Client: The target is the protein annotated as "universal stress protein in QAH/OAS sulfhydrylase 3'region-like", from Neoheterodontei.

Target sequence: MATPEEKRIVVIATDGSDHSDYAFDYYLQHVRKENDSVCLVNVPESYDLTLASPATVDSIVKDLKKKLKIIEDKSAKKIQENKLHGKFRTGQGKPGEVICQLAKEEKADLIVIGTRGLGKIRRTFLGSVSDFVVHHADMPVLVCRQETKGKHDDKEKQQKEKQQKKA

Starting nanobody: QVQLVESGGGVVQPGRSLRLSCAASGFYLIMYNVGWYRQAPGKQRELVASIDFLDDKLNYADSVKGRFTISRDNSKNTMYLQMNSLKPEDTAVYYCAKLNNDGYSPEYNYWGQGTQVTVSS

Modelled complex:
Amino acid sequence: MATPEEKRIVVIATDGSDHSDYAFDYYLQHVRKENDSVCLVNVPESYDLTLASPATVDSIVKDLKKKLKIIEDKSAKKIQENKLHGKFRTGQGKPGEVICQLAKEEKADLIVIGTRGLGKIRRTFLGSVSDFVVHHADMPVLVCRQETKGKHDDKEKQQKEKQQKKA
Amino acid sequence: QVQLVESGGGVVQPGRSLRLSCAASGFYLIMYNVGWYRQAPGKQRELVASIDFLDDKLNYADSVKGRFTISRDNSKNTMYLQMNSLKPEDTAVYYCAKLNNDGYSPEYNYWGQGTQVTVSS
Repeated sequence: MATPEEKRIVVIATDGSDHSDYAFDYYLQHVRKENDSVCLVNVPESYDLTLASPATVDSIVKDLKKKLKIIEDKSAKKIQENKLHGKFRTGQGKPGEVICQLAKEEKADLIVIGTRGLGKIRRTFLGSVSDFVVHHADMPVLVCRQETKGKHDDKEKQQKEKQQKKA
Repeated sequence: QVQLVESGGGVVQPGRSLRLSCAASGFYLIMYNVGWYRQAPGKQRELVASIDFLDDKLNYADSVKGRFTISRDNSKNTMYLQMNSLKPEDTAVYYCAKLNNDGYSPEYNYWGQGTQVTVSS
């Protein structure tokens, strides 16, 4: 059997939701090459467990693992159903930083990421995670821009972000 | 500030057992892929055993399967390697590690200082 021609490694940031994963779908329809190997990445919300008790850490991490296992199973199904070669990865920390580090570890040729949560009323065209990845990745980044919702969605999101930072 | 401190190495006769310990600080073992590597003189560092983060699956090199057991005590943030039926070819410096996802790209692992295991008559 002939060895595959040059392998391309593509990291695809997935939000893990039950909604359509626009970045993955866009990759399949417009970006995919026959010899691609994909790495679907989901990075859960980061939090500092340094001061938590061992029992509290154990409980939080077990719950997190259950949620991540569901995302892993969905990712494996997407890979299998589309006859891709690939795997799922996750990590701990700030999502943009983890995505960039995982892409470096995988020696990815391309990162595909969506602008999750962006509406027409956002001040920036990029979400905070995709913005970080564009600025810090060592390889090309394809940002998949979904059709935006109305101005109210963007305004509401900005208010929540301000409140979270002040809290 | 990530630290991994191995202990429990020593000199033992073939057929005997040793238990290695790895105390972690600066991170929680349960939150990462973790494991043990070893390096014999003149050889490359090789994976011995690991615990996958997501499903806690245990992985073993073929050369140690059935003889070694990896485990983790989350309350002490400590990982163990129980080594039974030791052979001279198990002689190596043993390292615990915070692993990358695949466990075979060691340049991205975070390492302890190592503990020597010597199996000789």

Every structure and binding outcome here is a model's prediction, and none comes from an experiment.

The first variant makes the binder changes I30V, N100F and N101T. Beforehand, I30 rests on target V61, N100 grazes target R89 and E105, and N101 grazes E105. How does it fare?

Consultant: The combination is predicted to be beneficial, so it becomes the reference, the design that later changes build on and are compared with. The pose shifts, with V30 still on V61. In CDR3, F100 packs against target E97, V98 and Q101 and forms a backbone-to-backbone hydrogen bond with Q92. T101 touches target L102 and hydrogen-bonds to E105, while binder D102 gains bonds to the backbone of target T90. A better-seated CDR3 probably helps, though no single change can take the credit.

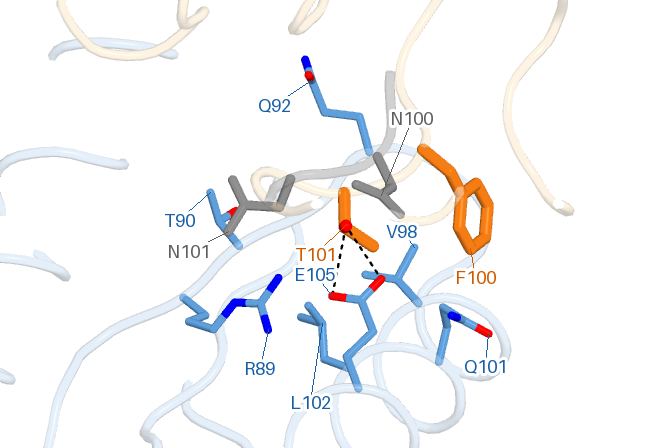
N100F and N101T near target Q92, V98 and E105, with the old binder laid onto the new pose, old side chains gray, new ones orange and target residues blue. In every panel, a dashed line is a polar contact in that particular model; the text follows the consensus of the predictions, so the two can differ.

Client: What about Y32D, G103R and Y108L together? Binder Y32 lies against target Q92, G103 skims target R89 and E105, and Y108 rests on target Q101.

Consultant: This set is predicted to be strongly deleterious, and the reference stays. The binder cannot be placed reliably, so there are no new contacts to read. Losing aromatic packing or bringing a positive charge near R89 could each contribute.

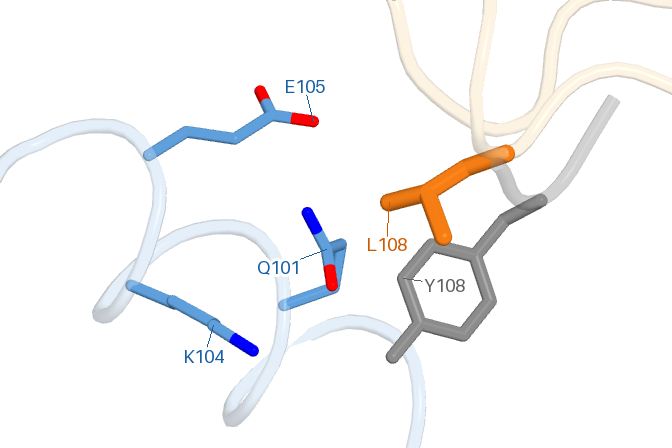
Y108L with target Q101, K104 and E105.

Client: And V30I with L54A? V30 contacts target V61, and L54, in CDR2, touches the target's helical residues L68 and K69.

Consultant: The pair is predicted to be neutral and is not kept. I30 still meets V61, and A54 retains L68 but loses K69. A large side chain at 54 appears unnecessary, unless the changes offset each other.

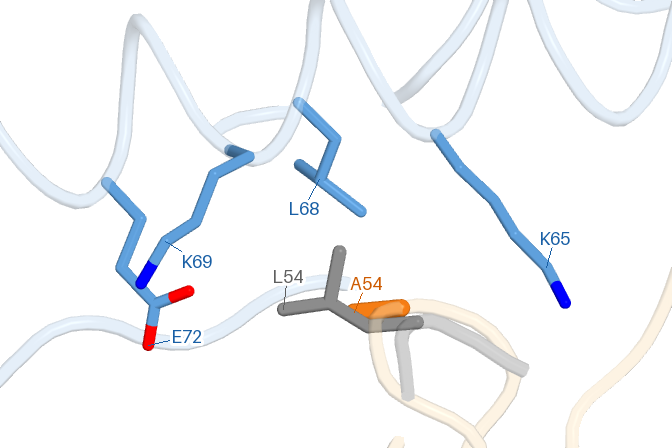
L54A beside target K65, L68, K69 and E72.

Client: Binder D102 packs against target R89 and T90, forming a salt bridge with R89 and hydrogen bonds with the T90 backbone. What does D102H do?

Consultant: It is predicted to be deleterious, so aspartate stays. H102 makes no lasting contact, and binder F100 loses its backbone bond to target Q92, although binder S105 now touches target E105. Histidine lacks the negative charge that complements arginine, which probably loosens this stretch of CDR3.

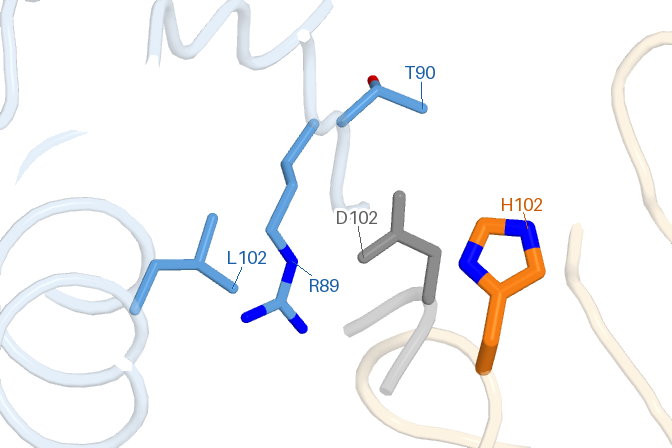
D102H with target R89, T90 and L102.

Client: How about L54I, where the leucine sits on target L68 and K69?

Consultant: The predicted effect is neutral, and the reference keeps leucine. I54 holds on to L68 and exchanges K69 for target E72, suggesting that this helical surface accepts several nonpolar shapes.

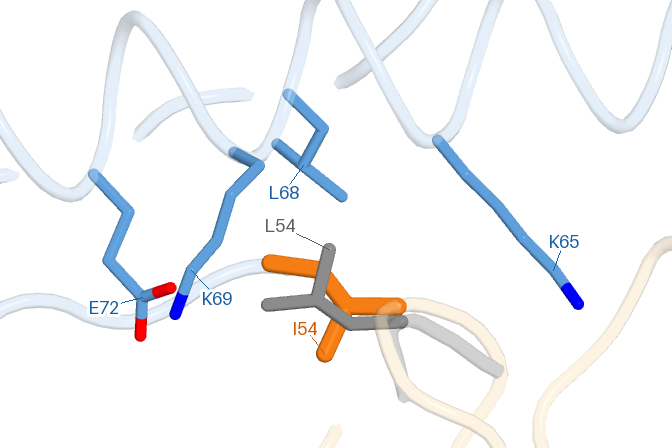
L54I beside target L68, K69 and E72.

Client: Binder F100 covers target E97, V98 and Q101, with its backbone bonded to that of Q92. What happens with F100L?

Consultant: Leucine is predicted to be beneficial and enters the reference. L100 keeps the Q92 bond and the E97 and V98 packing, without Q101. Binder Y28 gains a hydrogen bond to the backbone of target A52, while binder D102 loses its R89 packing and T90 bonds but keeps its salt bridge. Leucine may fit beside V98 more easily than a ring does, though these mixed contacts give no clear explanation.

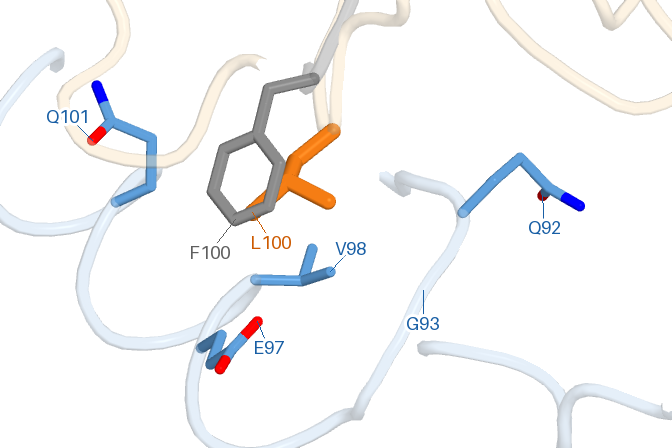
F100L among target Q92, E97, V98 and Q101.

Client: In CDR1, M31 packs against target L49 and V61, and its backbone bonds to target Q92. What about M31S?

Consultant: That change is predicted to be neutral, and M31 remains. Serine only brushes those residues, so the methionine's hydrophobic packing seems to matter less than its contacts suggest.

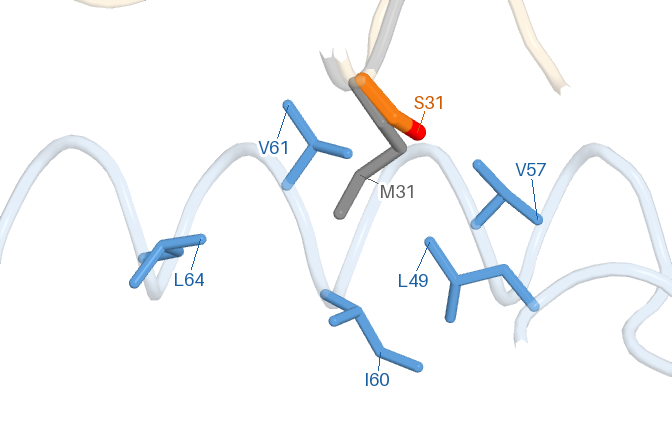
M31S near target L49, I60 and V61.

Client: Suppose L100N comes with D102Y. L100 has its backbone bond to target Q92 and packing on E97 and V98, and D102 pairs with target R89.

Consultant: Together they are predicted to be strongly deleterious, and neither is kept. No dependable pose emerges. A polar amide may suit V98 poorly, and tyrosine cannot form the salt bridge, but this variant does not separate those effects.

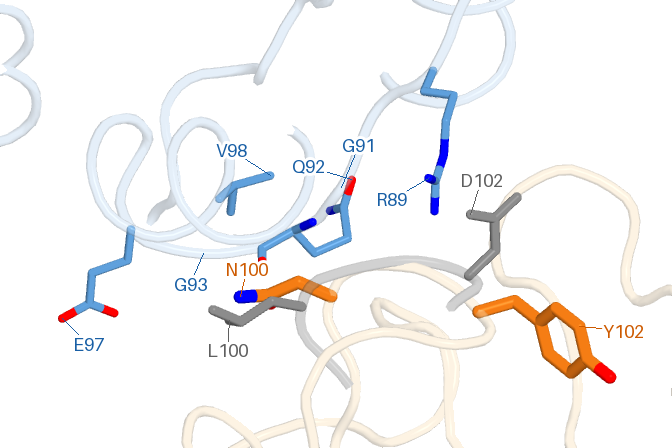
L100N and D102Y laid onto the earlier design's pose, near target R89, Q92 and V98.

Client: What does V30S do, given that the valine rests on target V61?

Consultant: It is predicted to be beneficial and gives a new reference. S30 only skims target V57 and V61, while binder N33 gains a hydrogen bond to target Q92. Since valine and isoleucine both pack here, that packing seems dispensable, and a smaller, polar residue may let CDR1 settle differently.

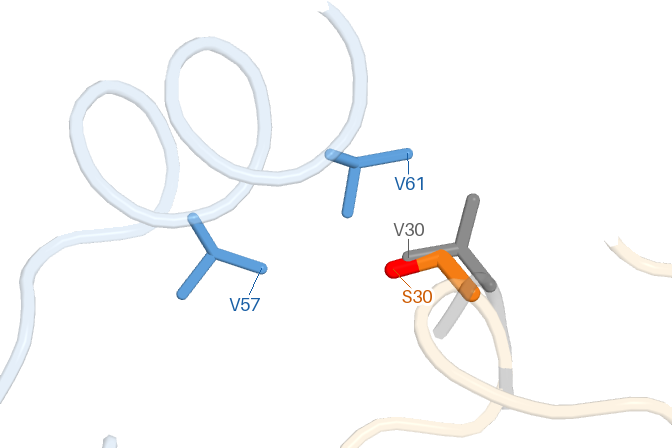
V30S beside target V57 and V61.

Client: Consider T101N, D102S and E107S. On the target, T101 touches Q101 and L102 and bonds to E105, while D102 and E107 form salt bridges with R89 and K104, respectively.

Consultant: The prediction is strongly deleterious, so the reference stands. N101 retains only L102, S102 hardly reaches R89, and S107 has no stable contact. Binder Y28 also loses its bond to target A52, and binder L100 leaves target V98. Removing so much polar pairing at once probably destabilizes the interface, though each change's share is unknown.

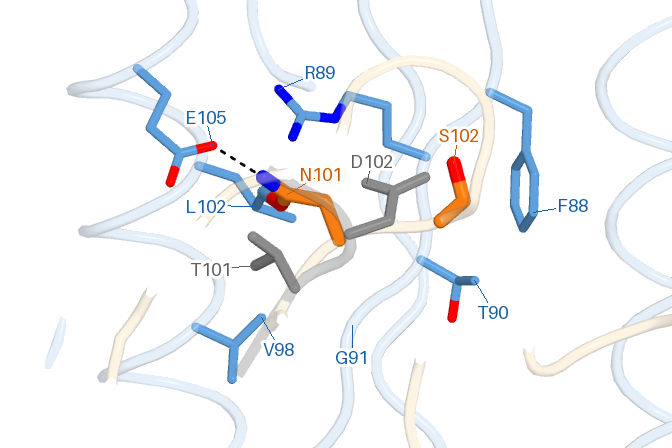
T101N and D102S with target R89, T90, L102 and E105.

Client: In CDR2, F53 lies against target V61, L64, K65 and Q92, and its backbone bonds to K65. How does F53L compare?

Consultant: Leucine here is predicted to be deleterious and is not adopted. L53 makes only glancing contact with target L64, K65, L68 and Q92, and binder N33 loses its Q92 bond. The larger ring is probably needed to span the space between the target's helix and its Q92 loop.

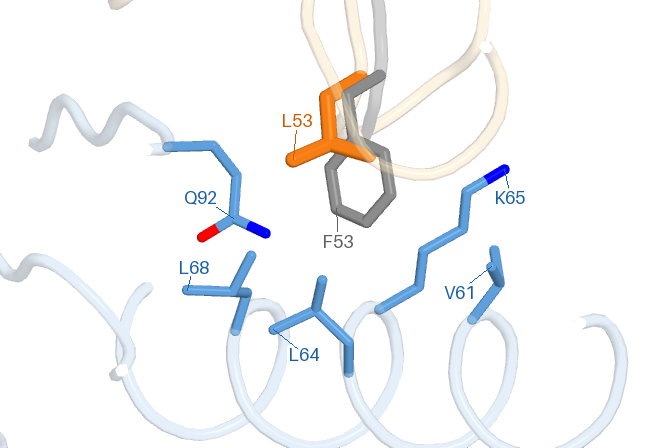
F53L among target V61, L64, K65, L68 and Q92.

Client: What about Y32R with G103E? Y32 leans on target Q92, and G103 lightly meets target R89 and E105.

Consultant: This variant is predicted to be strongly deleterious and is set aside. It has no trustworthy pose. The opposite charges at these positions also fare badly, in the variant with Y108L, so losing the tyrosine or crowding the glycine's position may matter more than the sign of the charge.

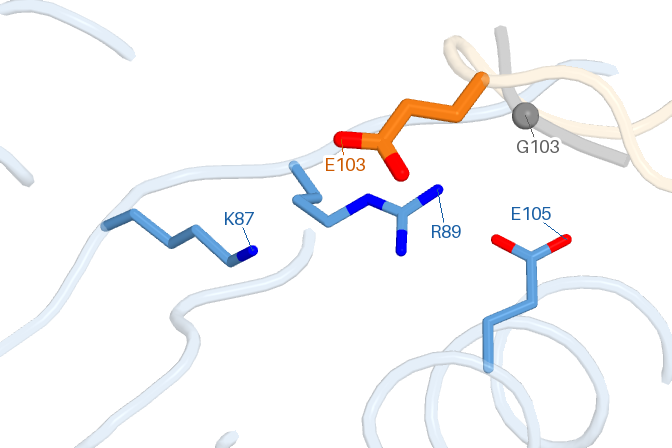
G103E near target K87, R89 and E105.

Client: And D52R with Y108G? Binder D52 has no consistent target contact, while Y108 packs against target E97 and Q101.

Consultant: The pair is predicted to be strongly beneficial, and both changes join the reference. Neither new residue holds a target contact. Binder D102 regains packing on target R89 and its backbone pairing with T90, and the M31 backbone bonds to target Q92 again. Binder N33 and F53 lose their respective bonds to target Q92 and K65. The benefit seems indirect, perhaps through resettled loops, and cannot be assigned to either change alone.

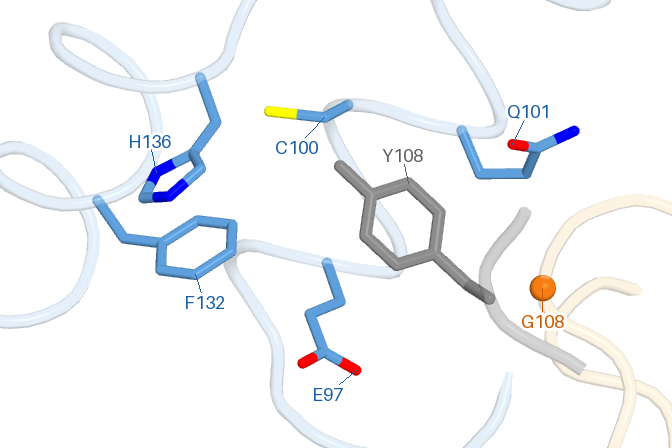
Y108G with target E97, Q101, F132 and H136.

Client: Binder D56 forms a salt bridge with target K65. What is the effect of D56G?

Consultant: It is predicted to be neutral, leaving the reference as it is. G56 makes no stable contact, so the bridge apparently adds little, perhaps because water competes for both charges.

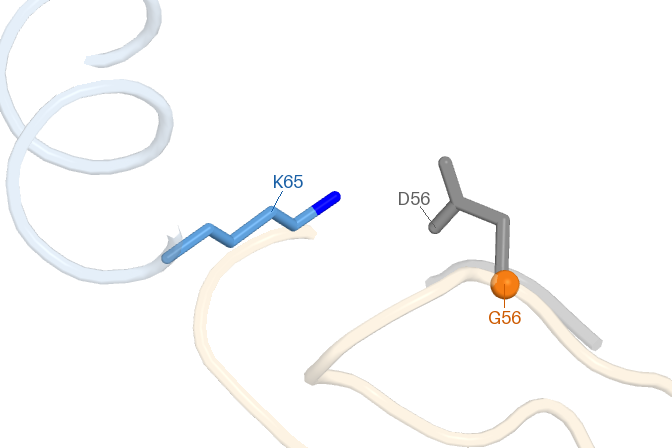
D56G beside target K65.

Client: How about D102R? The aspartate currently packs against target R89 and T90, with the R89 salt bridge and bonds to the T90 backbone.

Consultant: Arginine is predicted to be strongly deleterious, and D102 stays. The binder has no reliable placement. Repulsion from R89, along with added bulk, would explain why arginine does more harm than the mostly uncharged histidine.

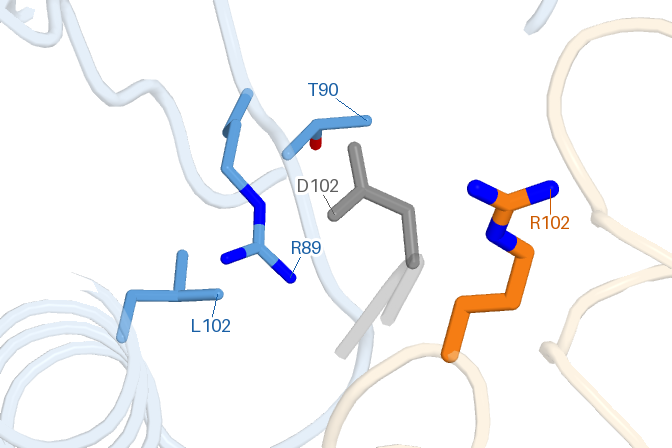
D102R with target R89, T90 and L102.

Client: Binder E107 pairs with target K104 in a salt bridge. What about E107D?

Consultant: A neutral effect is predicted, so glutamate remains. D107 makes the same bridge, which suggests that either length of acidic side chain can reach the flexible lysine.

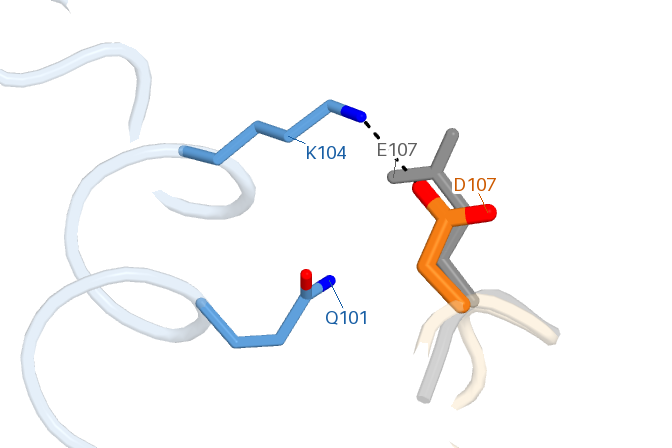
E107D near target Q101 and K104.

Client: What happens with D102Y and G103H? D102 has its salt bridge, packing and hydrogen bonds at target R89 and T90, and G103 just brushes target R89 and E105.

Consultant: These changes are predicted to be strongly deleterious and are not kept. Y102 scarcely meets R89, and H103 packs against E105 while binder S105 loses that contact. Losing the aspartate is a likely cause, since every variant that replaces it ranks lower, but H103 may contribute.

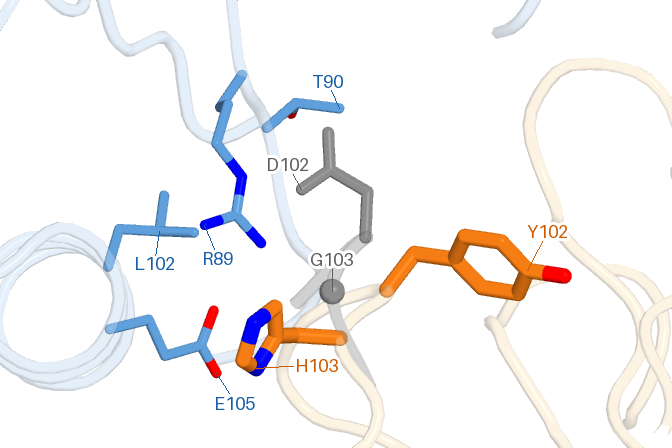
D102Y and G103H with target R89, T90 and E105.

Client: Which design is best overall?

Consultant: The current reference, which differs from the start by I30S, D52R, N100L, N101T and Y108G. It is predicted to bind far better than the start, with a confidently modelled interface.

Its sequence is: QVQLVESGGGVVQPGRSLRLSCAASGFYLSMYNVGWYRQAPGKQRELVASIRFLDDKLNYADSVKGRFTISRDNSKNTMYLQMNSLKPEDTAVYYCAKLLTDGYSPEGNYWGQGTQVTVSS

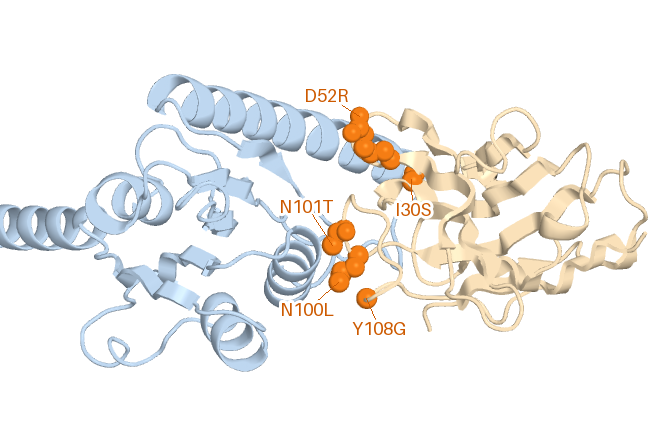
The whole final complex, with the target pale blue, the binder pale orange and side chains that differ from the start as orange spheres.

Client: What does this target want from a binder?

Consultant: The predictions favor a CDR3 that bonds to the backbone of target T90 and Q92 and packs along the neighboring helix. The clearest side-chain preference is aspartate at binder 102, facing target R89. Leucine at binder 100 beats phenylalanine beside target V98. Threonine at binder 101 bonds to target E105, and either acid at 107 reaches target K104, though the need for these rests on combined changes.

Outside CDR3, the predictions favor phenylalanine at binder 53 against the target helix around L64, serine at 30, and probably tyrosine at 32 against target Q92. Binder Y28 packs against target L49 and V57 but is never varied. Binder R52 and G108 are favored as a pair, while positions 31, 54 and 56 tolerate smaller residues despite touching the target.

The predictions argue against replacing binder D102, especially with a positive charge, against shrinking F53 to leucine, and against combinations that put a charge at 32 and a large side chain at 103.